Substitutions in an antibody against bacterial YggL

The antibody Fv covers a patch of the 50S ribosome-binding protein YggL made of a helix near the C-terminus, the loop after it, and a neighbouring stretch from earlier in the chain. All structures and binding effects described here are computed, not measured.

Target: MLKTLEIHNKKKRLRKKLYLGEFAIYGFEFNCKVNTNTEEELDKFLDDIIDLVERRALVVAGGGEPENFDMFVCSSYRYGSVTEEDRNAFAKWLSNHSLVSEMTISELVDVNYGI

Starting antibody: VH: QVQLVQSGAEVKKPGESVKVSCKASGYTFTSYFMHWVRQAPGQGLEWMGWINPGKGKTQYNEKFKGRVTITADKSTSTAYMELSSLRSEDTAVYYCARRENPKFYWGQGTTVTVSS VL: DIQMTQSPSSLSASVGDRVTITCKASQNIYYALAWYQQKPGKAPKLLISSADDLQSGVPSRFSGSGSGTDFTLTISSLQPEDFATYFCQQYFNQTTTFGQGTKVEIK

This is the structural model for those sequences.
Amino acid sequence: MLKTLEIHNKKKRLRKKLYLGEFAIYGFEFNCKVNTNTEEELDKFLDDIIDLVERRALVVAGGGEPENFDMFVCSSYRYGSVTEEDRNAFAKWLSNHSLVSEMTISELVDVNYGI
Amino acid sequence: QVQLVQSGAEVKKPGESVKVSCKASGYTFTSYFMHWVRQAPGQGLEWMGWINPGKGKTQYNEKFKGRVTITADKSTSTAYMELSSLRSEDTAVYYCARRENPKFYWGQGTTVTVSS
Amino acid sequence: DIQMTQSPSSLSASVGDRVTITCKASQNIYYALAWYQQKPGKAPKLLISSADDLQSGVPSRFSGSGSGTDFTLTISSLQPEDFATYFCQQYFNQTTTFGQGTKVEIK
Repeated sequence: MLKTLEIHNKKKRLRKKLYLGEFAIYGFEFNCKVNTNTEEELDKFLDDIIDLVERRALVVAGGGEPENFDMFVCSSYRYGSVTEEDRNAFAKWLSNHSLVSEMTISELVDVNYGI
Repeated sequence: QVQLVQSGAEVKKPGESVKVSCKASGYTFTSYFMHWVRQAPGQGLEWMGWINPGKGKTQYNEKFKGRVTITADKSTSTAYMELSSLRSEDTAVYYCARRENPKFYWGQGTTVTVSS
Repeated sequence: DIQMTQSPSSLSASVGDRVTITCKASQNIYYALAWYQQKPGKAPKLLISSADDLQSGVPSRFSGSGSGTDFTLTISSLQPEDFATYFCQQYFNQTTTFGQGTKVEIK
């Protein structure tokens, strides 16, 4: 568990450099099962994710086996955060993707100091 | 255009087996799970199981495990559901359904009547 | 296994009434919920997918709402052709399960 930094007395420049307070950035994690029979089907799923994140100015990292696929989603901007709107769009998109089952999605978490 | 055409109505006696076919067209048969769902007269829809035609893997509702066998023939793009040891309460309309979240594409249904 | 519980099991309503049907999932299914209409002797007809996505050709008086475990189908002004049985369906995991159905009858 990361310790919570006290930010009340820090200057604005330092808060920005350390991603604290109003400069905290948020992301989320998702997990799912990807029901693929071929490498081509998995490539289609990955292409679909790339299209979604590019449309929303987000980036993803992760992957894994189809049976336990994990990714973390954050903003493509250095000081940007994903929003609840982004998270909900992903949840709905995953719930309805033809290859996806058993998805989970985290709450928004601090990218730098989150648990 | 996705089409699922099922075999015709069946009349069976208790203790017999029935095998219902579902011929698929208009899509890549091996890319989507095929589900089987039944509906007894005046009742709701009851999931029986699925097959992944690409891998041959199946999963069955525990209620039917041991009596239901779901198979697929890739060369004819046809799925089959066989229910053995029939009882009168197995009288129902049996549907195949291709799963493509968020949609299921349904066959026309096959009526199976089990009577003495 | 994910159980879907519909309420009510039946209701009587008049043309023009607002009808509300609820569906509760035994676990979080996010948005993986569909609503179907079924008339006697017919296969189920998809009305709404993804909890609130109205299917093409379905009248706008039908709407869906909810996420997670609690979902609602609303018919804003019931029409004569809407007397039917309505089912919810979860498609969250590799299986699928249905609510027991709600029969909407003329009053």

H: and L: mark the antibody's heavy and light chains, each numbered sequentially; unprefixed residues belong to the target. Each variant is built on and compared with the parent, the best design so far.

1. Problem: L:Asp52 forms a salt bridge with Lys92, L:Asn93 rests against Glu102, and L:Gln94 touches Lys33 and hydrogen-bonds to Asn35. What do L:Asp52Tyr, L:Asn93Tyr and L:Gln94Thr do together? Solution: Predicted affinity decreases sharply, and the parent stays. No reliable pose emerges. Losing a charge pair and shortening a polar side chain could both hurt, but the effects cannot be separated.

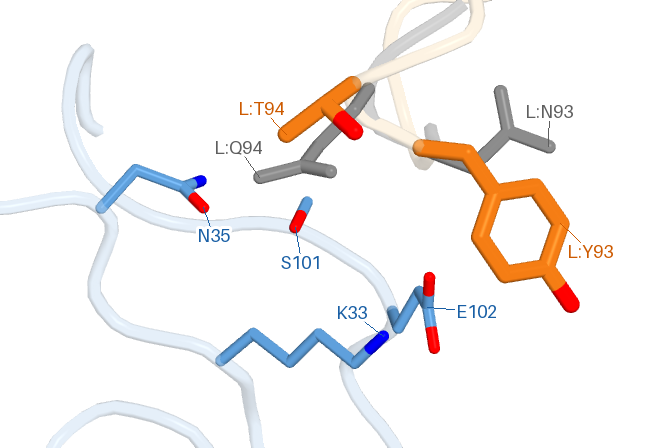
L:Gln94Thr and L:Asn93Tyr beside Lys33, Asn35, Ser101 and Glu102, with old side chains gray, new ones orange and target residues blue. In every panel, a dashed line is a polar contact in that particular model; the text goes by what most predictions agree on, which may be fewer bonds.

2. Problem: L:Ser50 hydrogen-bonds to Asn96, while L:Thr95 has no lasting target contact. What follows from L:Ser50Asn with L:Thr95Ser? Solution: Predicted affinity increases greatly, and this becomes the parent. L:Asn50 lies against Lys92 and Asn96 and hydrogen-bonds to the Lys92 backbone; L:Ser95 makes no steady contact. H:Asn101 now meets Ser98, and L:Tyr31 gains a backbone hydrogen bond to Ser95. The longer amide may seat the helix better, though neither substitution is tested alone.

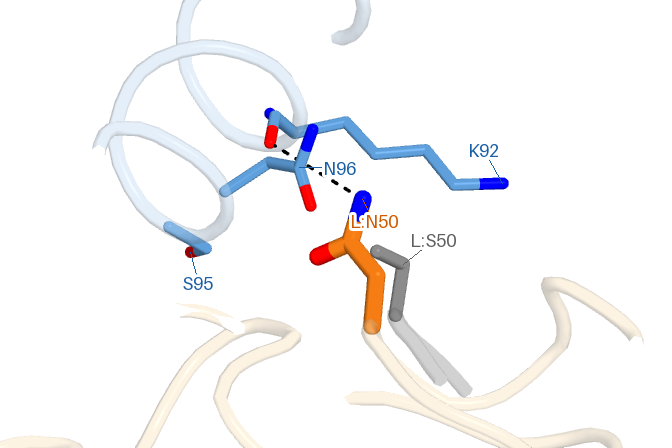
L:Ser50Asn with Lys92, Ser95 and Asn96.

3. Problem: L:Tyr31 lies against Ala91 and Lys92, its backbone bonded to Ser95, which L:Tyr91 only grazes. How do L:Tyr31Ile and L:Tyr91Arg fare? Solution: There is a large decrease in predicted affinity, and the complex cannot be modelled with confidence. Branched isoleucine may cover the helix less well than a ring, and arginine brings positive charge toward a helix already carrying Lys92.

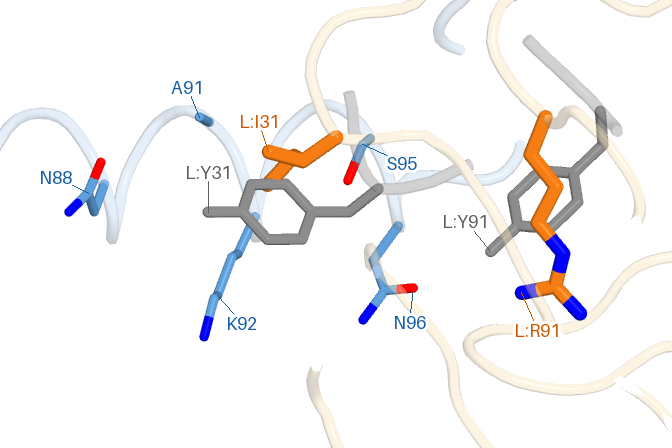
L:Tyr31Ile and L:Tyr91Arg with Asn88, Ala91, Lys92, Ser95 and Asn96.

4. Problem: L:Tyr30 covers Met103, Thr104 and Ile105, while L:Tyr31 and L:Tyr91 meet the helix. What happens with L:Tyr30Arg, L:Tyr31Met and L:Tyr91Asn? Solution: Predicted affinity decreases steeply, with no dependable pose. Removing three aromatic rings probably strips away much of the light chain's contact surface.

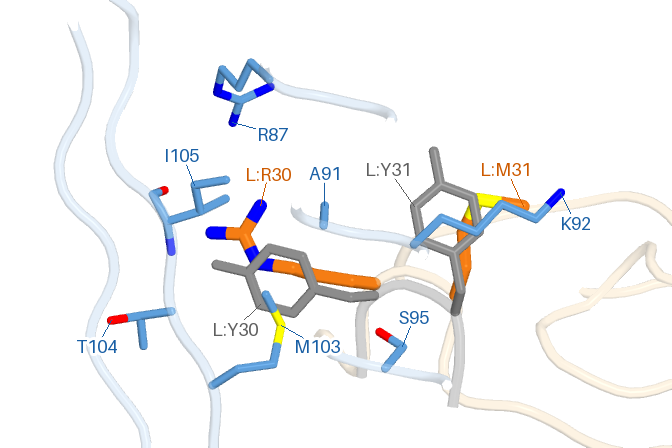
L:Tyr30Arg and L:Tyr31Met overlaid on the parent's pose, near Arg87, Ala91, Lys92, Met103 and Ile105.

5. Problem: H:Ser31 brushes Glu41, H:Asn52 hydrogen-bonds to Asn37, and L:Tyr91 skims Ser95. What is the effect of H:Ser31Gly, H:Asn52Asp and L:Tyr91Arg? Solution: Predicted affinity again decreases greatly, and the placement is uncertain. Aspartate lacks asparagine's side-chain hydrogen-bond donor, which may matter at Asn37. L:Tyr91Arg, shared with variant 3, is also a suspect.

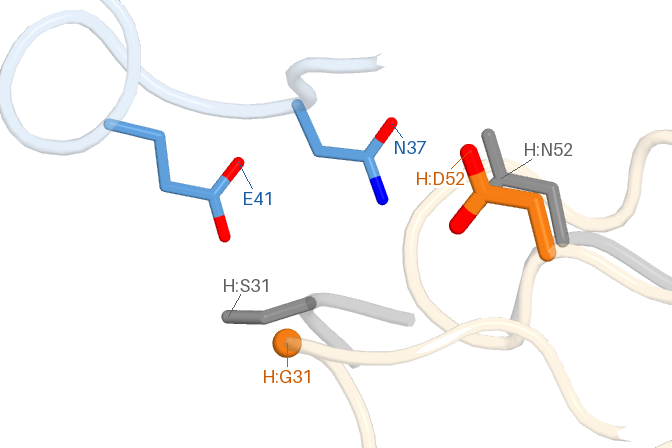
H:Asn52Asp and H:Ser31Gly overlaid on the parent's pose, with Asn37 and Glu41.

6. Problem: H:Phe33 has no steady target contact, L:Tyr30 covers Met103 through Ile105, and L:Tyr31 meets Ala91, Lys92 and Ser95. What about H:Phe33Leu, L:Tyr30Trp and L:Tyr31Arg? Solution: The decrease in predicted affinity is large, and no trustworthy pose is found. Tryptophan may be too bulky, or arginine may be repelled by Lys92.

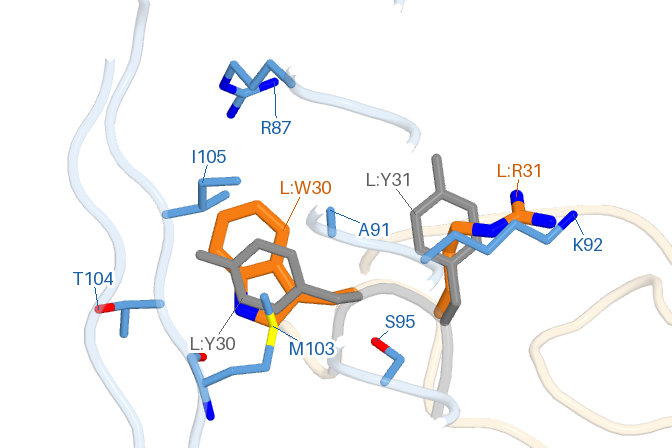
L:Tyr30Trp and L:Tyr31Arg overlaid on the parent's pose, near Arg87, Ala91, Lys92, Met103 and Ile105.

7. Problem: H:Ser31 lightly touches Glu41, H:Pro102 rests on Asn96, and L:Tyr31 lies along the helix. How do H:Ser31Arg, H:Pro102Asp and L:Tyr31His compare? Solution: Predicted affinity decreases heavily, without a credible pose to explain why. Histidine is smaller and more polar than tyrosine and may cover Ala91 poorly, but any of the three could be responsible.

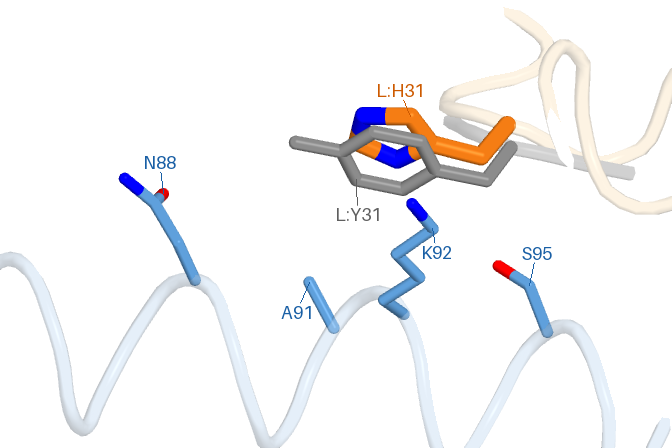
L:Tyr31His overlaid on the parent's pose, with Asn88, Ala91, Lys92 and Ser95.

8. Problem: L:Leu33, in CDR-L1, makes no steady contact with the target. What does L:Leu33Phe do? Solution: Predicted affinity increases, and the substitution is carried forward. Phenylalanine makes no steady contact either, so contacts do not explain the gain. The larger side chain may brace the loop bearing L:Tyr30 and L:Tyr31.

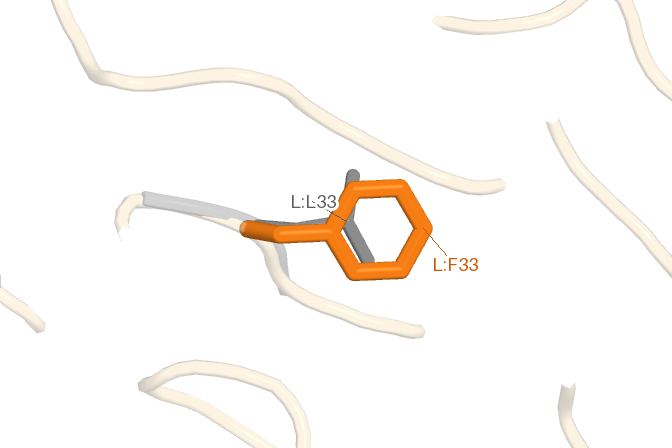
L:Leu33Phe, with no target residue close enough to draw.

9. Problem: H:Phe33 now grazes Asn35, H:Pro102 rests on Asn96, and L:Asn50 touches Asn96 and bonds to the Lys92 backbone. What comes of H:Phe33Trp, H:Pro102Asp and the reversion L:Asn50Ser? Solution: Predicted affinity increases, and all three enter the parent. H:Asp102 adds a backbone-to-backbone hydrogen bond with Asn96, plausibly using the NH that proline lacks. L:Ser50 touches Lys92 and bonds to Asn96, while H:Trp33 has no steady contact. H:Asn101 trades its bond to Val100 for hydrogen bonds with Ser98, and L:Tyr30 leaves Thr104. The credit cannot be divided, but evidently neither H:Asp102 always harms nor is L:Asn50 indispensable.

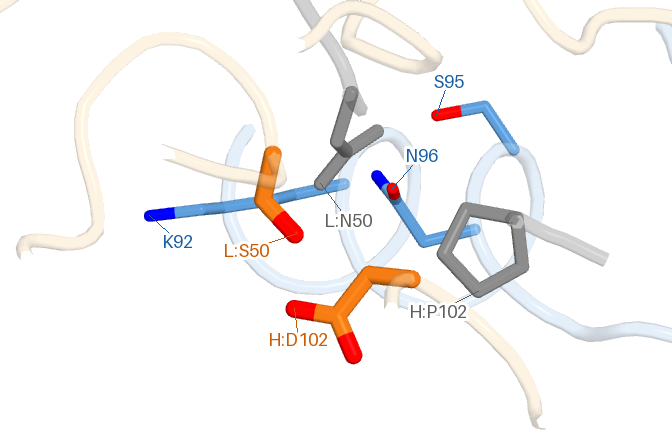
L:Asn50Ser and H:Pro102Asp with Lys92, Ser95 and Asn96.

10. Problem: H:Asn52 bonds to Asn37 and H:Asn101 to Ser98; L:Tyr31 covers Ala91 and Lys92, its backbone bonded to Ser95 and Asn96. What results from H:Asn52Gln, H:Asn101Tyr and L:Tyr31Leu? Solution: Predicted affinity decreases greatly. H:Gln52 still bonds to Asn37, but H:Tyr101 exchanges the Ser98 bonds for contact with Trp93, Asn96 and His97, and L:Leu31 misses Ala91. Backbone bonds from H:Thr30 to Asn37 and H:Asp102 to Asn96 also vanish. The new packing apparently cannot repay these losses.

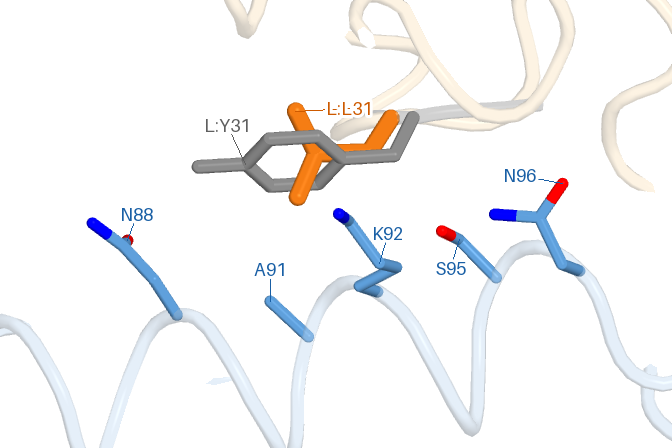
L:Tyr31Leu with Asn88, Ala91, Lys92, Ser95 and Asn96.

11. Problem: L:Tyr30 sits against Ser95, Met103 and Ile105. What does L:Tyr30Arg do by itself? Solution: A large decrease in predicted affinity follows. Arginine retains Ser95 and Met103 but loses Ile105 and comes close to Arg87. Charge repulsion and poorer hydrophobic cover are the likely causes, and may also have contributed in variant 4.

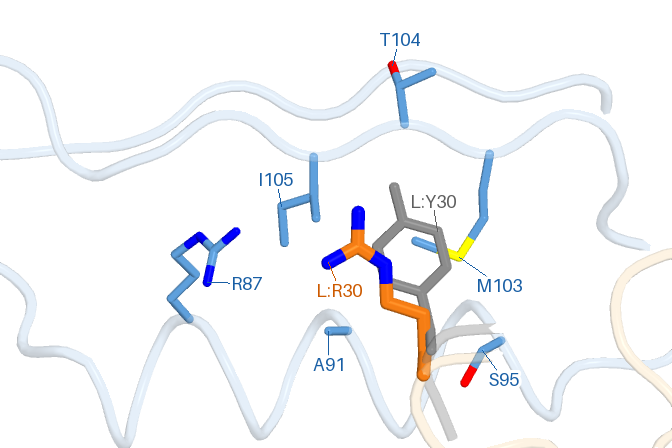
L:Tyr30Arg with Arg87, Ala91, Ser95, Met103, Thr104 and Ile105.

12. Problem: L:Tyr30 touches Ser95, Met103 and Ile105; L:Tyr31 covers Ala91 and Lys92 and bonds through its backbone to Ser95 and Asn96. How do L:Tyr30Phe and L:Tyr31Pro fare? Solution: Predicted affinity decreases sharply. L:Phe30 keeps tyrosine's contacts and adds Ala91, whereas L:Pro31 loses Ala91 and the Ser95 bond. The H:Asp102 backbone bond disappears, and H:Lys57 approaches the like-charged Lys33. Proline, with no backbone NH, is the likelier culprit, though it is not isolated.

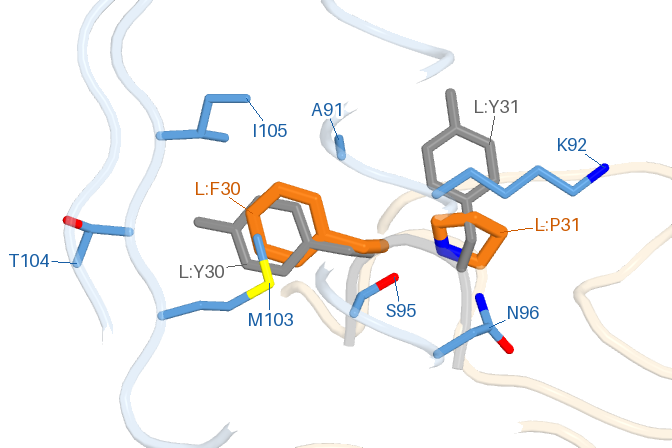
L:Tyr31Pro and L:Tyr30Phe with Ala91, Lys92, Ser95, Asn96, Met103 and Ile105.

13. Problem: H:Phe104 and L:Phe33 have no steady target contacts, while L:Gln94 now bonds to the backbones of Ser98 and Val100. What do H:Phe104Tyr, L:Phe33Leu and L:Gln94Tyr bring? Solution: Predicted affinity decreases. L:Tyr94 keeps the Ser98 bond, bonds to Asn35 and touches Ser101, but gives up Val100. The other two still make no steady contact. Undoing the gain of variant 8 could account for some or all of the loss.

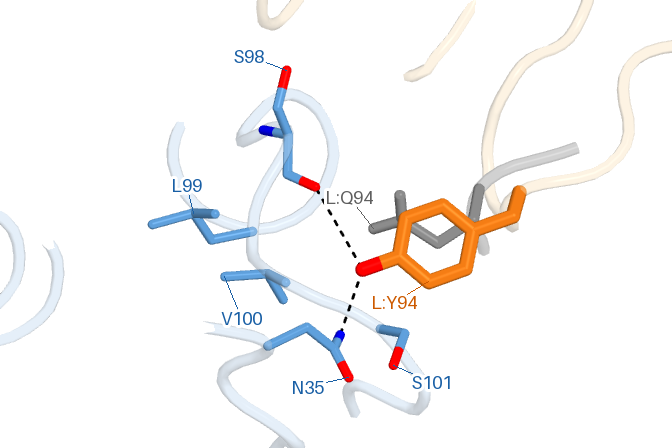
L:Gln94Tyr with Asn35, Ser98, Leu99, Val100 and Ser101.

14. Problem: H:Asn101 hydrogen-bonds to both the side chain and backbone of Ser98. What changes with H:Asn101Asp? Solution: Predicted affinity is about the same, and the parent is retained. Aspartate has nearly the same shape and reproduces these bonds, suggesting that size and the ability to accept hydrogen bonds matter more here than charge.

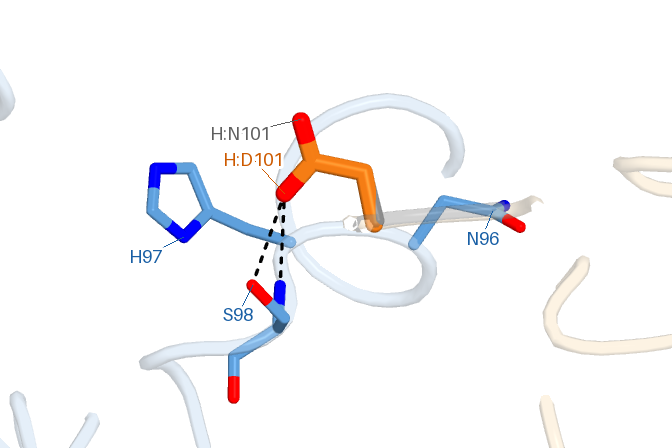
H:Asn101Asp with Asn96, His97 and Ser98.

15. Problem: H:Asp102 touches Asn96 and bonds to its backbone, and L:Tyr31 covers Ala91 and Lys92. What follows from H:Asp102Leu with L:Tyr31Asp? Solution: Predicted affinity decreases steeply, and the pose becomes unreliable. Although aspartate could in principle pair with Lys92, it offers little nonpolar surface, and leucine may suit the polar surroundings of Asn96 poorly.

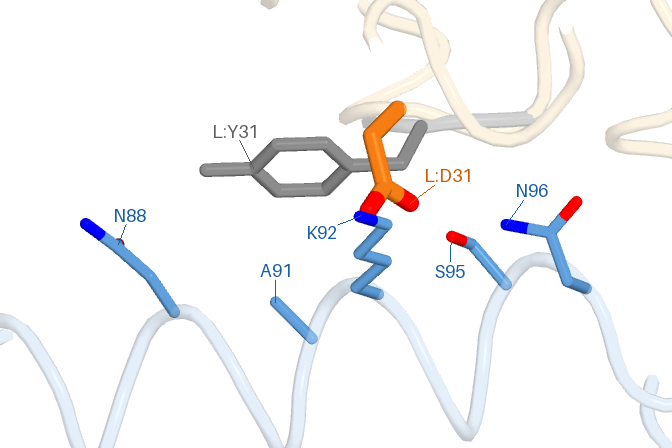
L:Tyr31Asp overlaid on the parent's pose, with Asn88, Ala91, Lys92, Ser95 and Asn96.

16. Problem: H:Arg99 makes only glancing contact with Ser95 through Ser98. What does H:Arg99Thr do? Solution: Predicted affinity decreases. Threonine just grazes Ser98, H:Asn101 loses part of its bonding to Ser98, and H:Asp102 loses its backbone bond to Asn96. New contacts from H:Ser31 to Glu41 and H:Trp33 to Asn35 do not compensate. Arginine probably helps hold CDR-H3 in position.

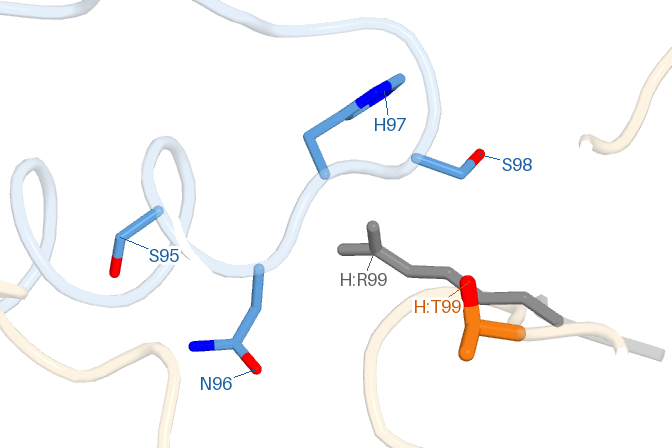
H:Arg99Thr with Ser95, Asn96, His97 and Ser98.

17. Problem: H:Asp102 rests against Asn96, backbone bonded to backbone. What is the effect of H:Asp102Val alone? Solution: The result is a large decrease in predicted affinity. Valine still touches Asn96, but the bond is gone, as is the one from the H:Asn101 backbone to Ser98. Since valine has an NH, merely replacing proline is not enough; aspartate may favor a loop shape that branched, nonpolar valine disturbs.

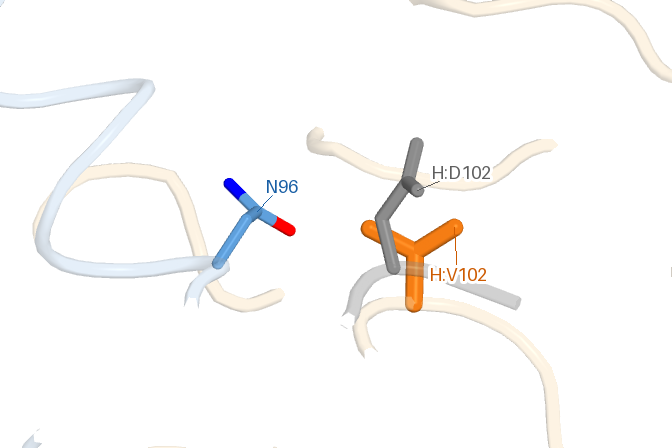
H:Asp102Val with Asn96.

The best design is variant 9, with a confidently modelled interface and far higher predicted affinity than the start. It carries H:Phe33Trp, H:Pro102Asp, L:Leu33Phe and L:Thr95Ser.

Final antibody: VH: QVQLVQSGAEVKKPGESVKVSCKASGYTFTSYWMHWVRQAPGQGLEWMGWINPGKGKTQYNEKFKGRVTITADKSTSTAYMELSSLRSEDTAVYYCARRENDKFYWGQGTTVTVSS VL: DIQMTQSPSSLSASVGDRVTITCKASQNIYYAFAWYQQKPGKAPKLLISSADDLQSGVPSRFSGSGSGTDFTLTISSLQPEDFATYFCQQYFNQSTTFGQGTKVEIK

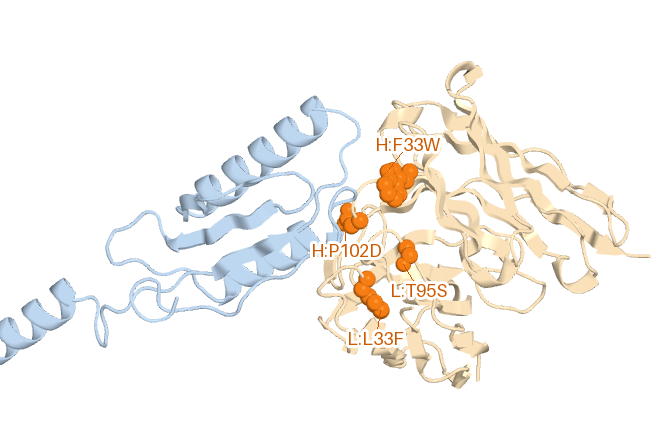
The final complex, with the target pale blue, the antibody pale orange and side chains that differ from the start as orange spheres.

The predictions favor aromatic cover from L:Tyr30 over Met103 and Ile105, and from L:Tyr31 over Ala91 and Lys92. Every variant replacing L:Tyr31 fares much worse, although each carries other substitutions too. Around Asn96 and Ser98 they favor compact polar residues: aspartate at H:102, asparagine or aspartate at H:101, and serine or asparagine at L:50. Behind these contacts, H:Arg99 and L:Phe33 appear to support the loops.

The modelled interface also pairs L:Asp52 and L:Asp53 with Lys92, and uses hydrogen bonds from L:Tyr91 to Asn96, L:Gln94 to the Ser98 and Val100 backbones, and H:Asn52 to Asn37, none tested singly. The predictions argue against positive charge at L:30 near Arg87, branched nonpolar residues at H:102, and substitutions that gain packing at the cost of the hydrogen bonds to Asn96 and Ser98.